Editing a minibinder against an Oscillospiraceae transcriptional repressor

The target is a transcriptional repressor from an Oscillospiraceae bacterium.

Target sequence: MPVYMTKQRRLLMDFFEDHPDRLFSAVEIAENLSRANISISAVYRNLNAFLEKGLIDCVTKDGVREKYYRFLLSEECRSSIHLTCTCCNRSFHLDADKTDSIVRGALKNSGFSIDTSKSVLYGRCEKCK

Starting binder sequence: NEEEANKAILRLWKWFLEELKEQFEELKGNKEGLRELAEEYKKAYKRVKRLKKKRPGMKEEAQEFLKEIKRGLKEVEKNA

This is the structural model for those sequences.
Amino acid sequence: MPVYMTKQRRLLMDFFEDHPDRLFSAVEIAENLSRANISISAVYRNLNAFLEKGLIDCVTKDGVREKYYRFLLSEECRSSIHLTCTCCNRSFHLDADKTDSIVRGALKNSGFSIDTSKSVLYGRCEKCK
Amino acid sequence: NEEEANKAILRLWKWFLEELKEQFEELKGNKEGLRELAEEYKKAYKRVKRLKKKRPGMKEEAQEFLKEIKRGLKEVEKNA
Repeated sequence: MPVYMTKQRRLLMDFFEDHPDRLFSAVEIAENLSRANISISAVYRNLNAFLEKGLIDCVTKDGVREKYYRFLLSEECRSSIHLTCTCCNRSFHLDADKTDSIVRGALKNSGFSIDTSKSVLYGRCEKCK
Repeated sequence: NEEEANKAILRLWKWFLEELKEQFEELKGNKEGLRELAEEYKKAYKRVKRLKKKRPGMKEEAQEFLKEIKRGLKEVEKNA
């Protein structure tokens, strides 16, 4: 692996470290790193490396084909339903017990099995309400 | 949650430090490449120092990373 790629990965790490609670598209990431001369293709290549190592996660927003990336948090957090603020795009997760309540409610009342790892609830966070 | 973010950041840094070691092995005999790698070690050191200050819950782990980065930088410079 060439050293310029190590530099690209360090810059991508810095980006995720500064925004650990947010979802980002590859385009958003490339825009933030454009001053460092990192192309969209280089962004995708390094994101794929992070995904393969289990360092970040990839989700799809409801009604949008575009993929979004976030830190892969604890196993408990990964299995939780996520909350995304429609105003600031910050991502949070429900506590395990609250996730469980929703999952059980859907199963009991509607016979629906929620896929929590792929589920996102949209709303406004306290800052943006 | 800060504890979850700290865990994610720790995993990221553990992985990145292993990448630096692998890169060092790949670049043995390439003095220009080793000089470039030394610069990446220095930038990593500065970033982890900042991380240690910013996130008190990571203080012990960040300290261990700084020691590892410093040892790695010495090895890279010795071979450059």

Every structure and binding outcome described here is a computed prediction, not a measurement.

The E4Q+W13S+Q23Y+L37E variant is predicted to bind the target far worse than the starting binder, our first template. In the template, the binder's Glu4, Trp13 and Gln23 hydrogen-bond to the target's Ser74, Glu17 and Thr6, respectively, while its Leu37 grazes target Val3. The variant cannot be placed reliably on the target, so no single edit can be blamed.

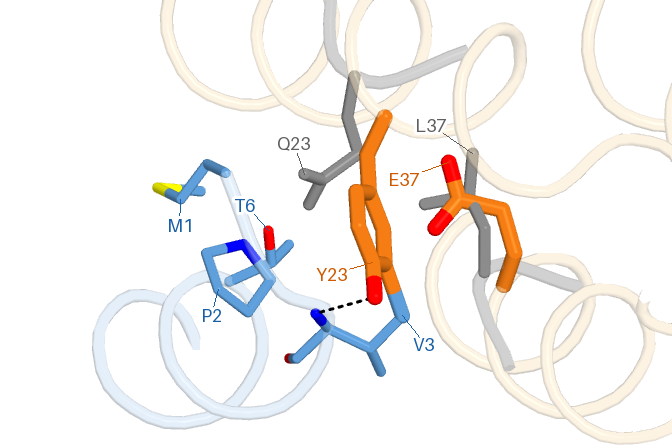
Q23Y+L37E near target Met1, Val3 and Thr6, with old side chains in gray, new ones in orange and target residues in blue. Dashes in these pictures mark polar contacts in a single prediction; the discussion ignores those that don't recur across predictions.

When E4R+R11L+L20D+A44V is introduced, the modelled complex is much weaker, with no dependable binding geometry. The template's Arg11 hydrogen-bonds to the target backbone at Leu72 and Leu73, which a leucine side chain cannot do. Binder Leu20 hardly reaches the target, but a charge there might disturb the binder's own packing. The template is unchanged.

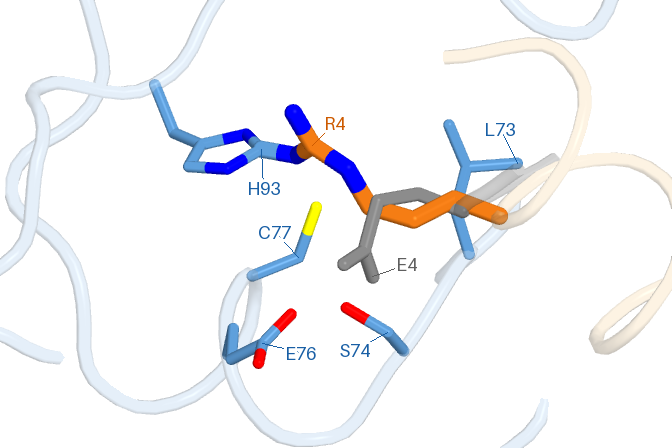
E4R with target Leu73, Ser74, Glu76 and Cys77.

The interaction between the target and the A8E variant is predicted to suffer. Binder Ala8 rests against target Phe71, and the longer glutamate also reaches target Leu73 and Arg78. More contact need not help: pressing a carboxylate against nonpolar side chains probably costs it favorable interactions with water. Alanine stays.

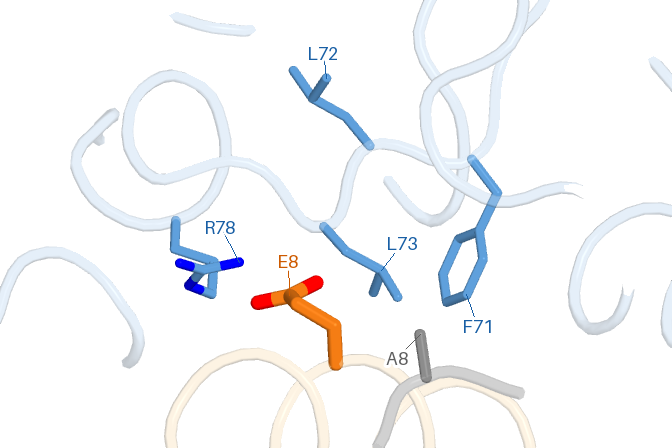
A8E with target Phe71, Leu72, Leu73 and Arg78.

The L12M+W15F+E26K+K43A variant is expected to bind about as well as the template and is not kept. The binder's Met12 and Phe15 touch the same residues as their predecessors, including target Phe50 and Leu55, suggesting that this patch accepts different hydrophobic shapes. E26K loses a hydrogen bond to the backbone of target Met1, while K43A removes a positive charge beside target Arg10. These effects may cancel.

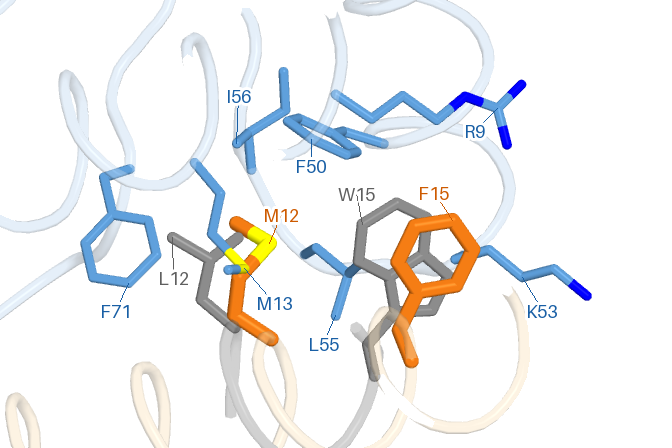
L12M+W15F with target Met13, Phe50, Leu55 and Phe71.

With L12M+Q23N+K43E+E61A, the predicted complex is tighter. At binder position 43, glutamate replaces a lysine that sat close to the like-charged target Arg10, plausibly relieving repulsion. Binder Met12 still lies against target Met13, Phe50 and Phe71, and the shorter Asn23 of the binder retains the hydrogen bond to target Thr6. Binder position 61 makes no lasting contact. No edit can take sole credit, and all four enter the new template.

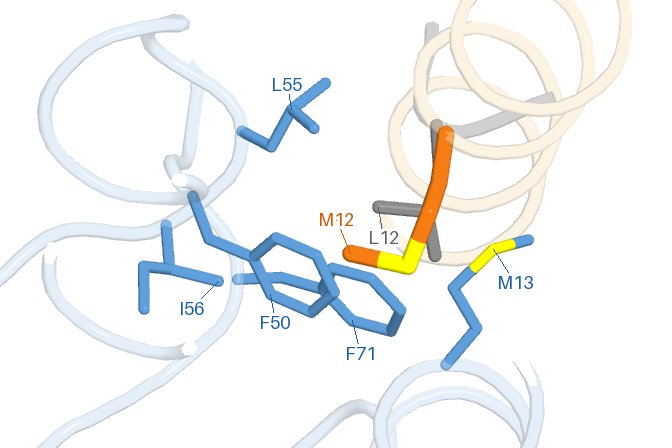
L12M with target Met13, Phe50, Leu55 and Phe71.

The computed interaction with the target benefits from W15F+A44L+L51Y. Binder Leu51 could only lean on target Glu17, whereas tyrosine adds a hydrogen bond. Binder Phe15 keeps most of the tryptophan's partners, and Leu44 has no stable contact with the target. The binder also shifts: its Phe16 gains target Arg9 and Phe50, its Arg47 gains target Met13, and its Glu4 releases target Ser74. Either the new bond or the new seating could account for the gain. This design becomes the template.

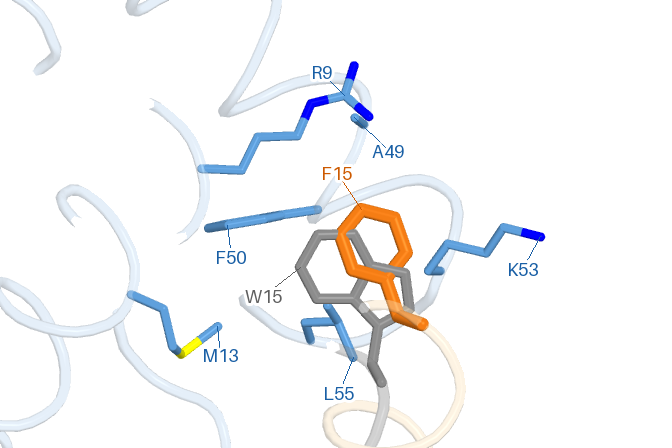
W15F with target Arg9, Phe50, Lys53 and Leu55.

The R47Q variant is predicted to bind far worse. Binder Arg47 forms salt bridges with target Asp14 and Glu17 and lies against target Met13. Neutral glutamine still touches both acids but loses the bridges and the methionine contact, and binder Tyr51 loses its hydrogen bond too. This lone edit suggests that the acidic patch needs a long, positive partner, and arginine stays.

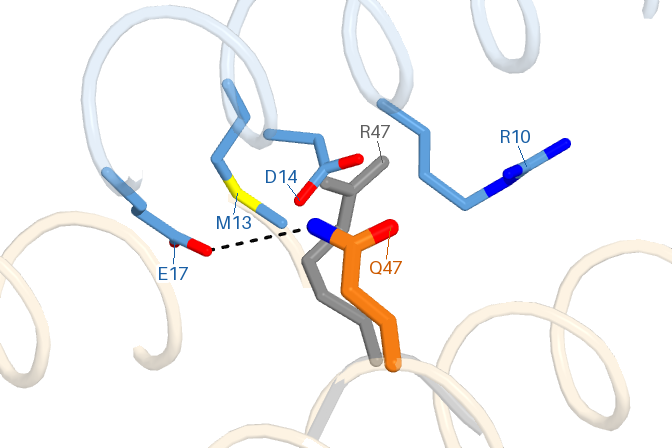
R47Q with target Met13, Asp14 and Glu17, the old binder overlaid on the new pose.

When I9Y+E19V+E40W is introduced, the complex is expected to be far weaker. The template's Glu19 and Glu40 form salt bridges with target Arg9 and Arg10, respectively, and its Ile9 touches target Leu73. Neither valine nor tryptophan can pair with a charge in that way, a likely cause, although the variant yields no trustworthy structure to inspect. The edits are dropped.

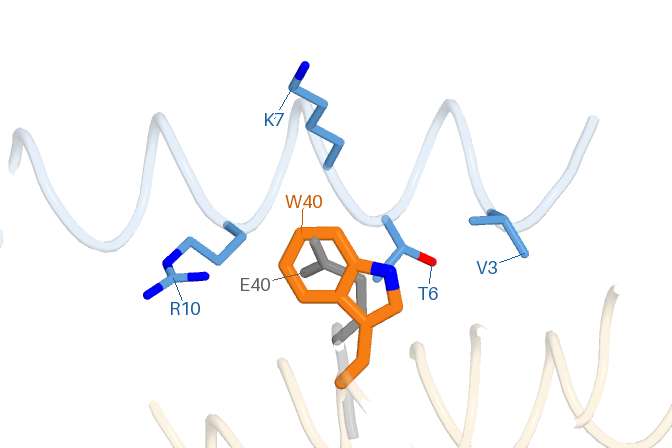
E40W with target Val3, Thr6, Lys7 and Arg10.

The modelled interaction suffers badly in the N1G+F16G+R55H variant, which is set aside. Binder positions 1 and 55 have no persistent target contact before or after. Binder Phe16, however, nestles among target Arg9, Arg10, Met13 and Phe50, and glycine only skims the methionine. Losing the ring is the likeliest cause, especially as glycine also tends to destabilize helices.

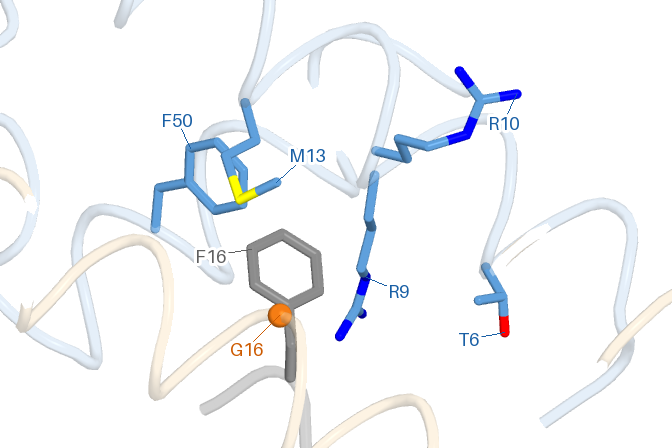
F16G with target Arg9, Arg10, Met13 and Phe50.

The A5I+E19Q+E36F+E40F variant is computed to bind much worse. The binder moves, its new phenylalanines meet target Val3, and its Ile5 reaches target Pro20 and Leu72. But the salt bridges to target Arg9 and Arg10 are gone, with binder Gln19 offering just a hydrogen bond to the former. Added nonpolar contact apparently cannot replace these charge pairs, so the template stands.

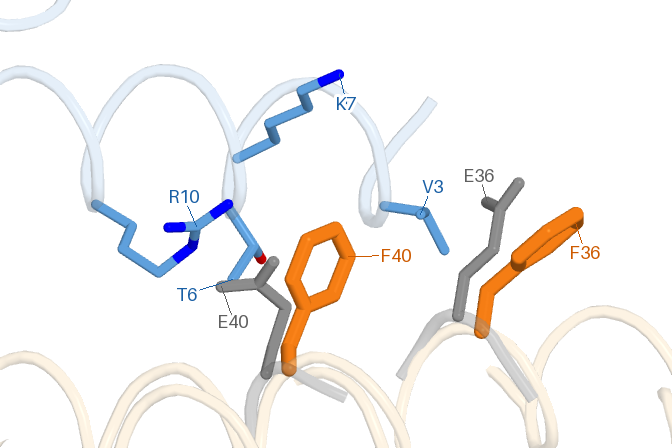
E36F+E40F with target Val3, Thr6, Lys7 and Arg10.

When I9L is introduced, the predicted strength of the complex is essentially no different. Both residues touch target Leu73, as suits two hydrophobic side chains of equal size. New contacts elsewhere, such as binder Asn1 with target Glu75, bring no clear gain, and the template keeps isoleucine.

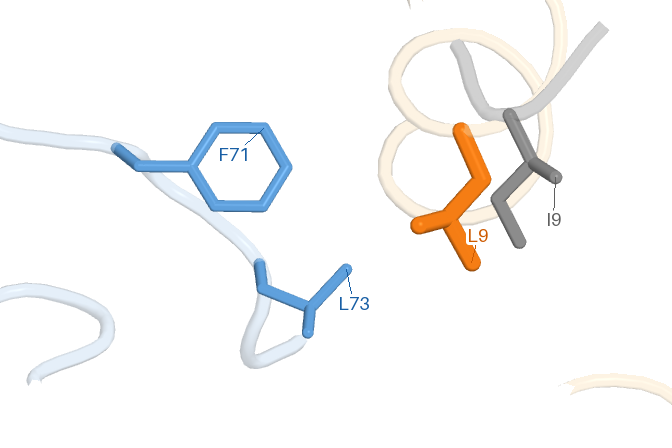
I9L with target Phe71 and Leu73.

The interaction between the target and the R11K variant is predicted to be largely unaffected. In this template, binder Arg11 lies against target Leu55, and lysine does likewise. The long hydrocarbon stem they share may be all this contact requires. Arginine is retained.

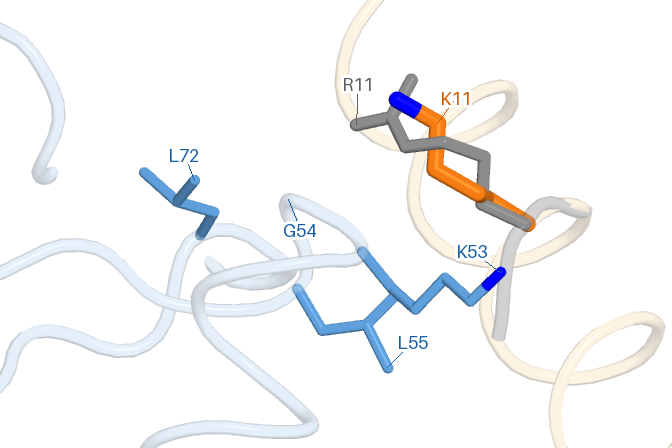
R11K with target Lys53, Gly54, Leu55 and Leu72.

The N1S+F16Y+Q63E variant is expected to bind far worse and is discarded. Binder positions 1 and 63 have little or no target contact. Binder Tyr16 gains a hydrogen bond to the backbone of target Thr6 but loses target Phe50, while binder Tyr51 parts from target Glu17. The extra hydroxyl may pull the ring from its preferred seat, though the other edits cannot be ruled out.

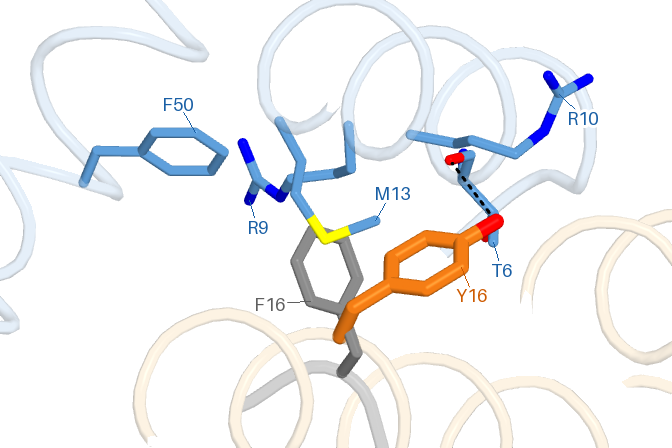
F16Y with target Thr6, Arg9, Arg10, Met13 and Phe50.

With A5F+E43D+Y51N, the modelled complex is much weaker. The local contacts do not explain why: binder Phe5 gains target Pro20 and Asp21, binder Asp43 forms a salt bridge with target Arg10, and binder Asn51 still hydrogen-bonds to target Glu17. The cost may lie in an overall shift, which separates the binder's Phe15, Phe16 and Arg47 from the target's Arg9, Phe50 and Met13, respectively. The template remains.

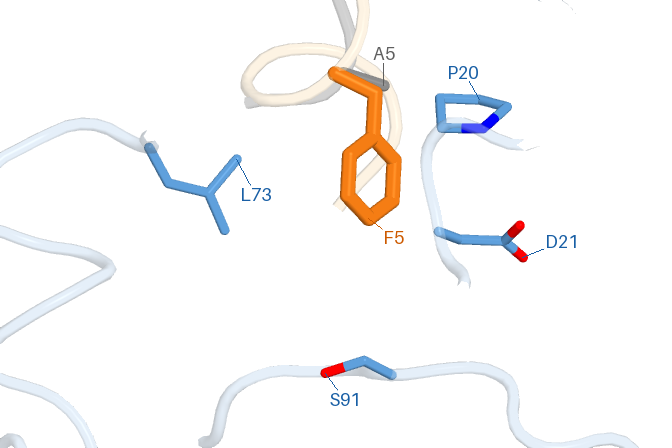
A5F with target Pro20, Asp21 and Leu73, the old binder overlaid on the new pose.

The predicted interaction suffers greatly with R11Q+E26K+E43R+Y51I. Binder Arg43 puts a positive charge back beside target Arg10. The binder's Lys26 and Ile51 lose the hydrogen bonds to target Met1 and Glu17, respectively, and its Gln11 scarcely reaches target Leu55. Repulsion and lost bonds may both contribute, although E26K appeared earlier in a design with no net penalty. None of these edits is kept.

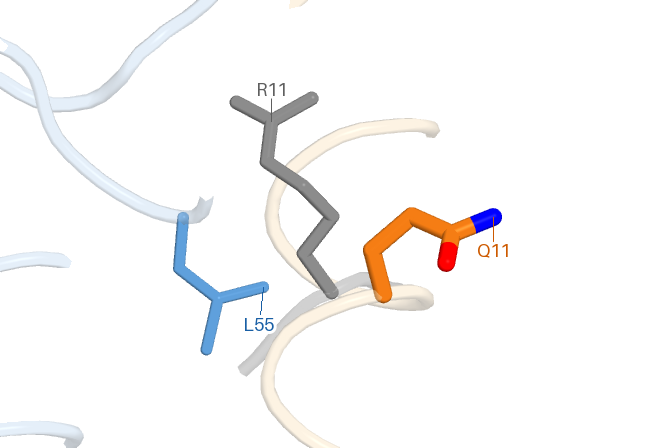
R11Q with target Leu55, the old binder overlaid on the new pose.

The A5P variant is predicted to bind the target better and becomes the template. Binder Ala5 only brushes target Leu73, and proline makes no consistent contact, so direct packing does not explain the gain. The position lies in the loop before the binder's first helix, where a rigid proline might steady the backbone. Elsewhere, binder Arg47 adds packing against target Glu17.

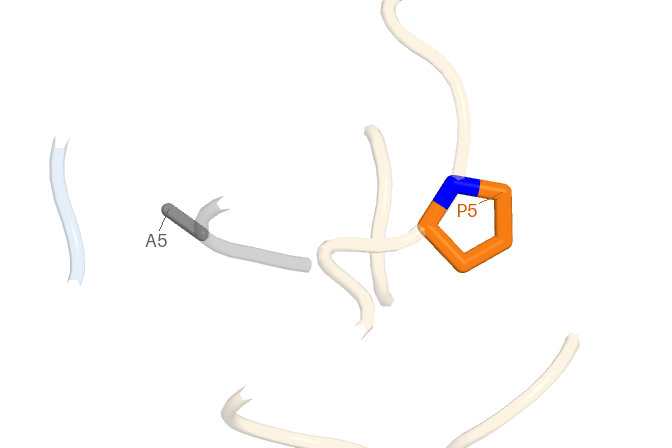
A5P, the old binder overlaid on the new pose, with no target residue near enough to draw.

When F15W+E19D+R47K is introduced, the computed complex is far weaker, and the template is kept. Much survives: binder Trp15 has the same neighbors as the phenylalanine, and the binder's Asp19 and Lys47 preserve their salt bridges. Yet lysine lacks arginine's contact with target Met13 and its hydrogen bond to the backbone of target Arg10, and binder Phe16 loses target Phe50. Shape may matter as well as charge, though the three edits cannot be separated.

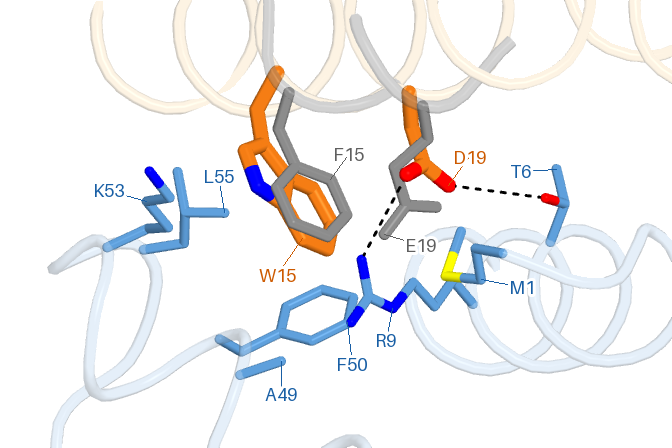
F15W+E19D with target Thr6, Arg9, Phe50, Lys53 and Leu55.

The best design overall carries A5P+L12M+W15F+Q23N+K43E+A44L+L51Y+E61A and is predicted to bind far better than the starting binder.

Final binder sequence: NEEEPNKAILRMWKFFLEELKENFEELKGNKEGLRELAEEYKELYKRVKRYKKKRPGMKEAAQEFLKEIKRGLKEVEKNA

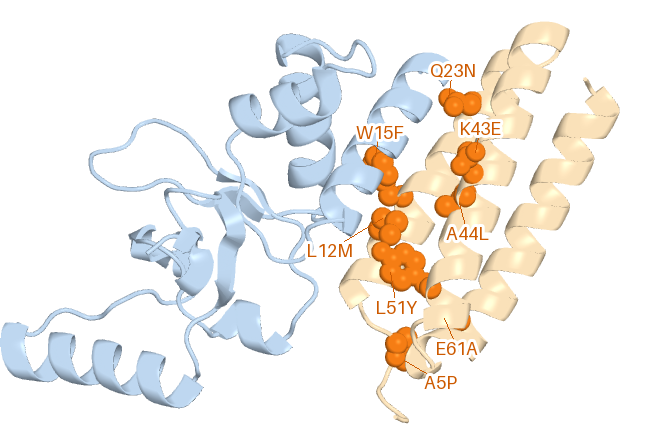
The whole final complex, with the target in pale blue, the binder in pale orange and side chains that differ from the start as orange spheres.

The predictions favor a hydrophobic center on the binder's first helix, where Met12, Phe15 and Phe16 together cover the target's Met13, Phe50 and Leu55. Around it they favor complementary charges: the binder's Glu19 facing target Arg9, its Glu40 and Glu43 facing target Arg10, and its Arg47 spanning target Asp14 and Glu17, with binder Tyr51 hydrogen-bonding to the latter. Single edits give the clearest support to the binder's Arg47, small Ala8 and loop Pro5, while its positions 9 and 11 tolerate conservative swaps.

The predictions disfavor glutamate at binder position 8 and glutamine at 47. Less certainly, because the edits came in groups, they disfavor glycine or tyrosine at 16, uncharged residues at 19 and 40, and a positive charge at 43. Extra contacts at the rim appear to be a poor trade when they draw binder Phe16 away from target Phe50, or binder Arg47 away from target Met13.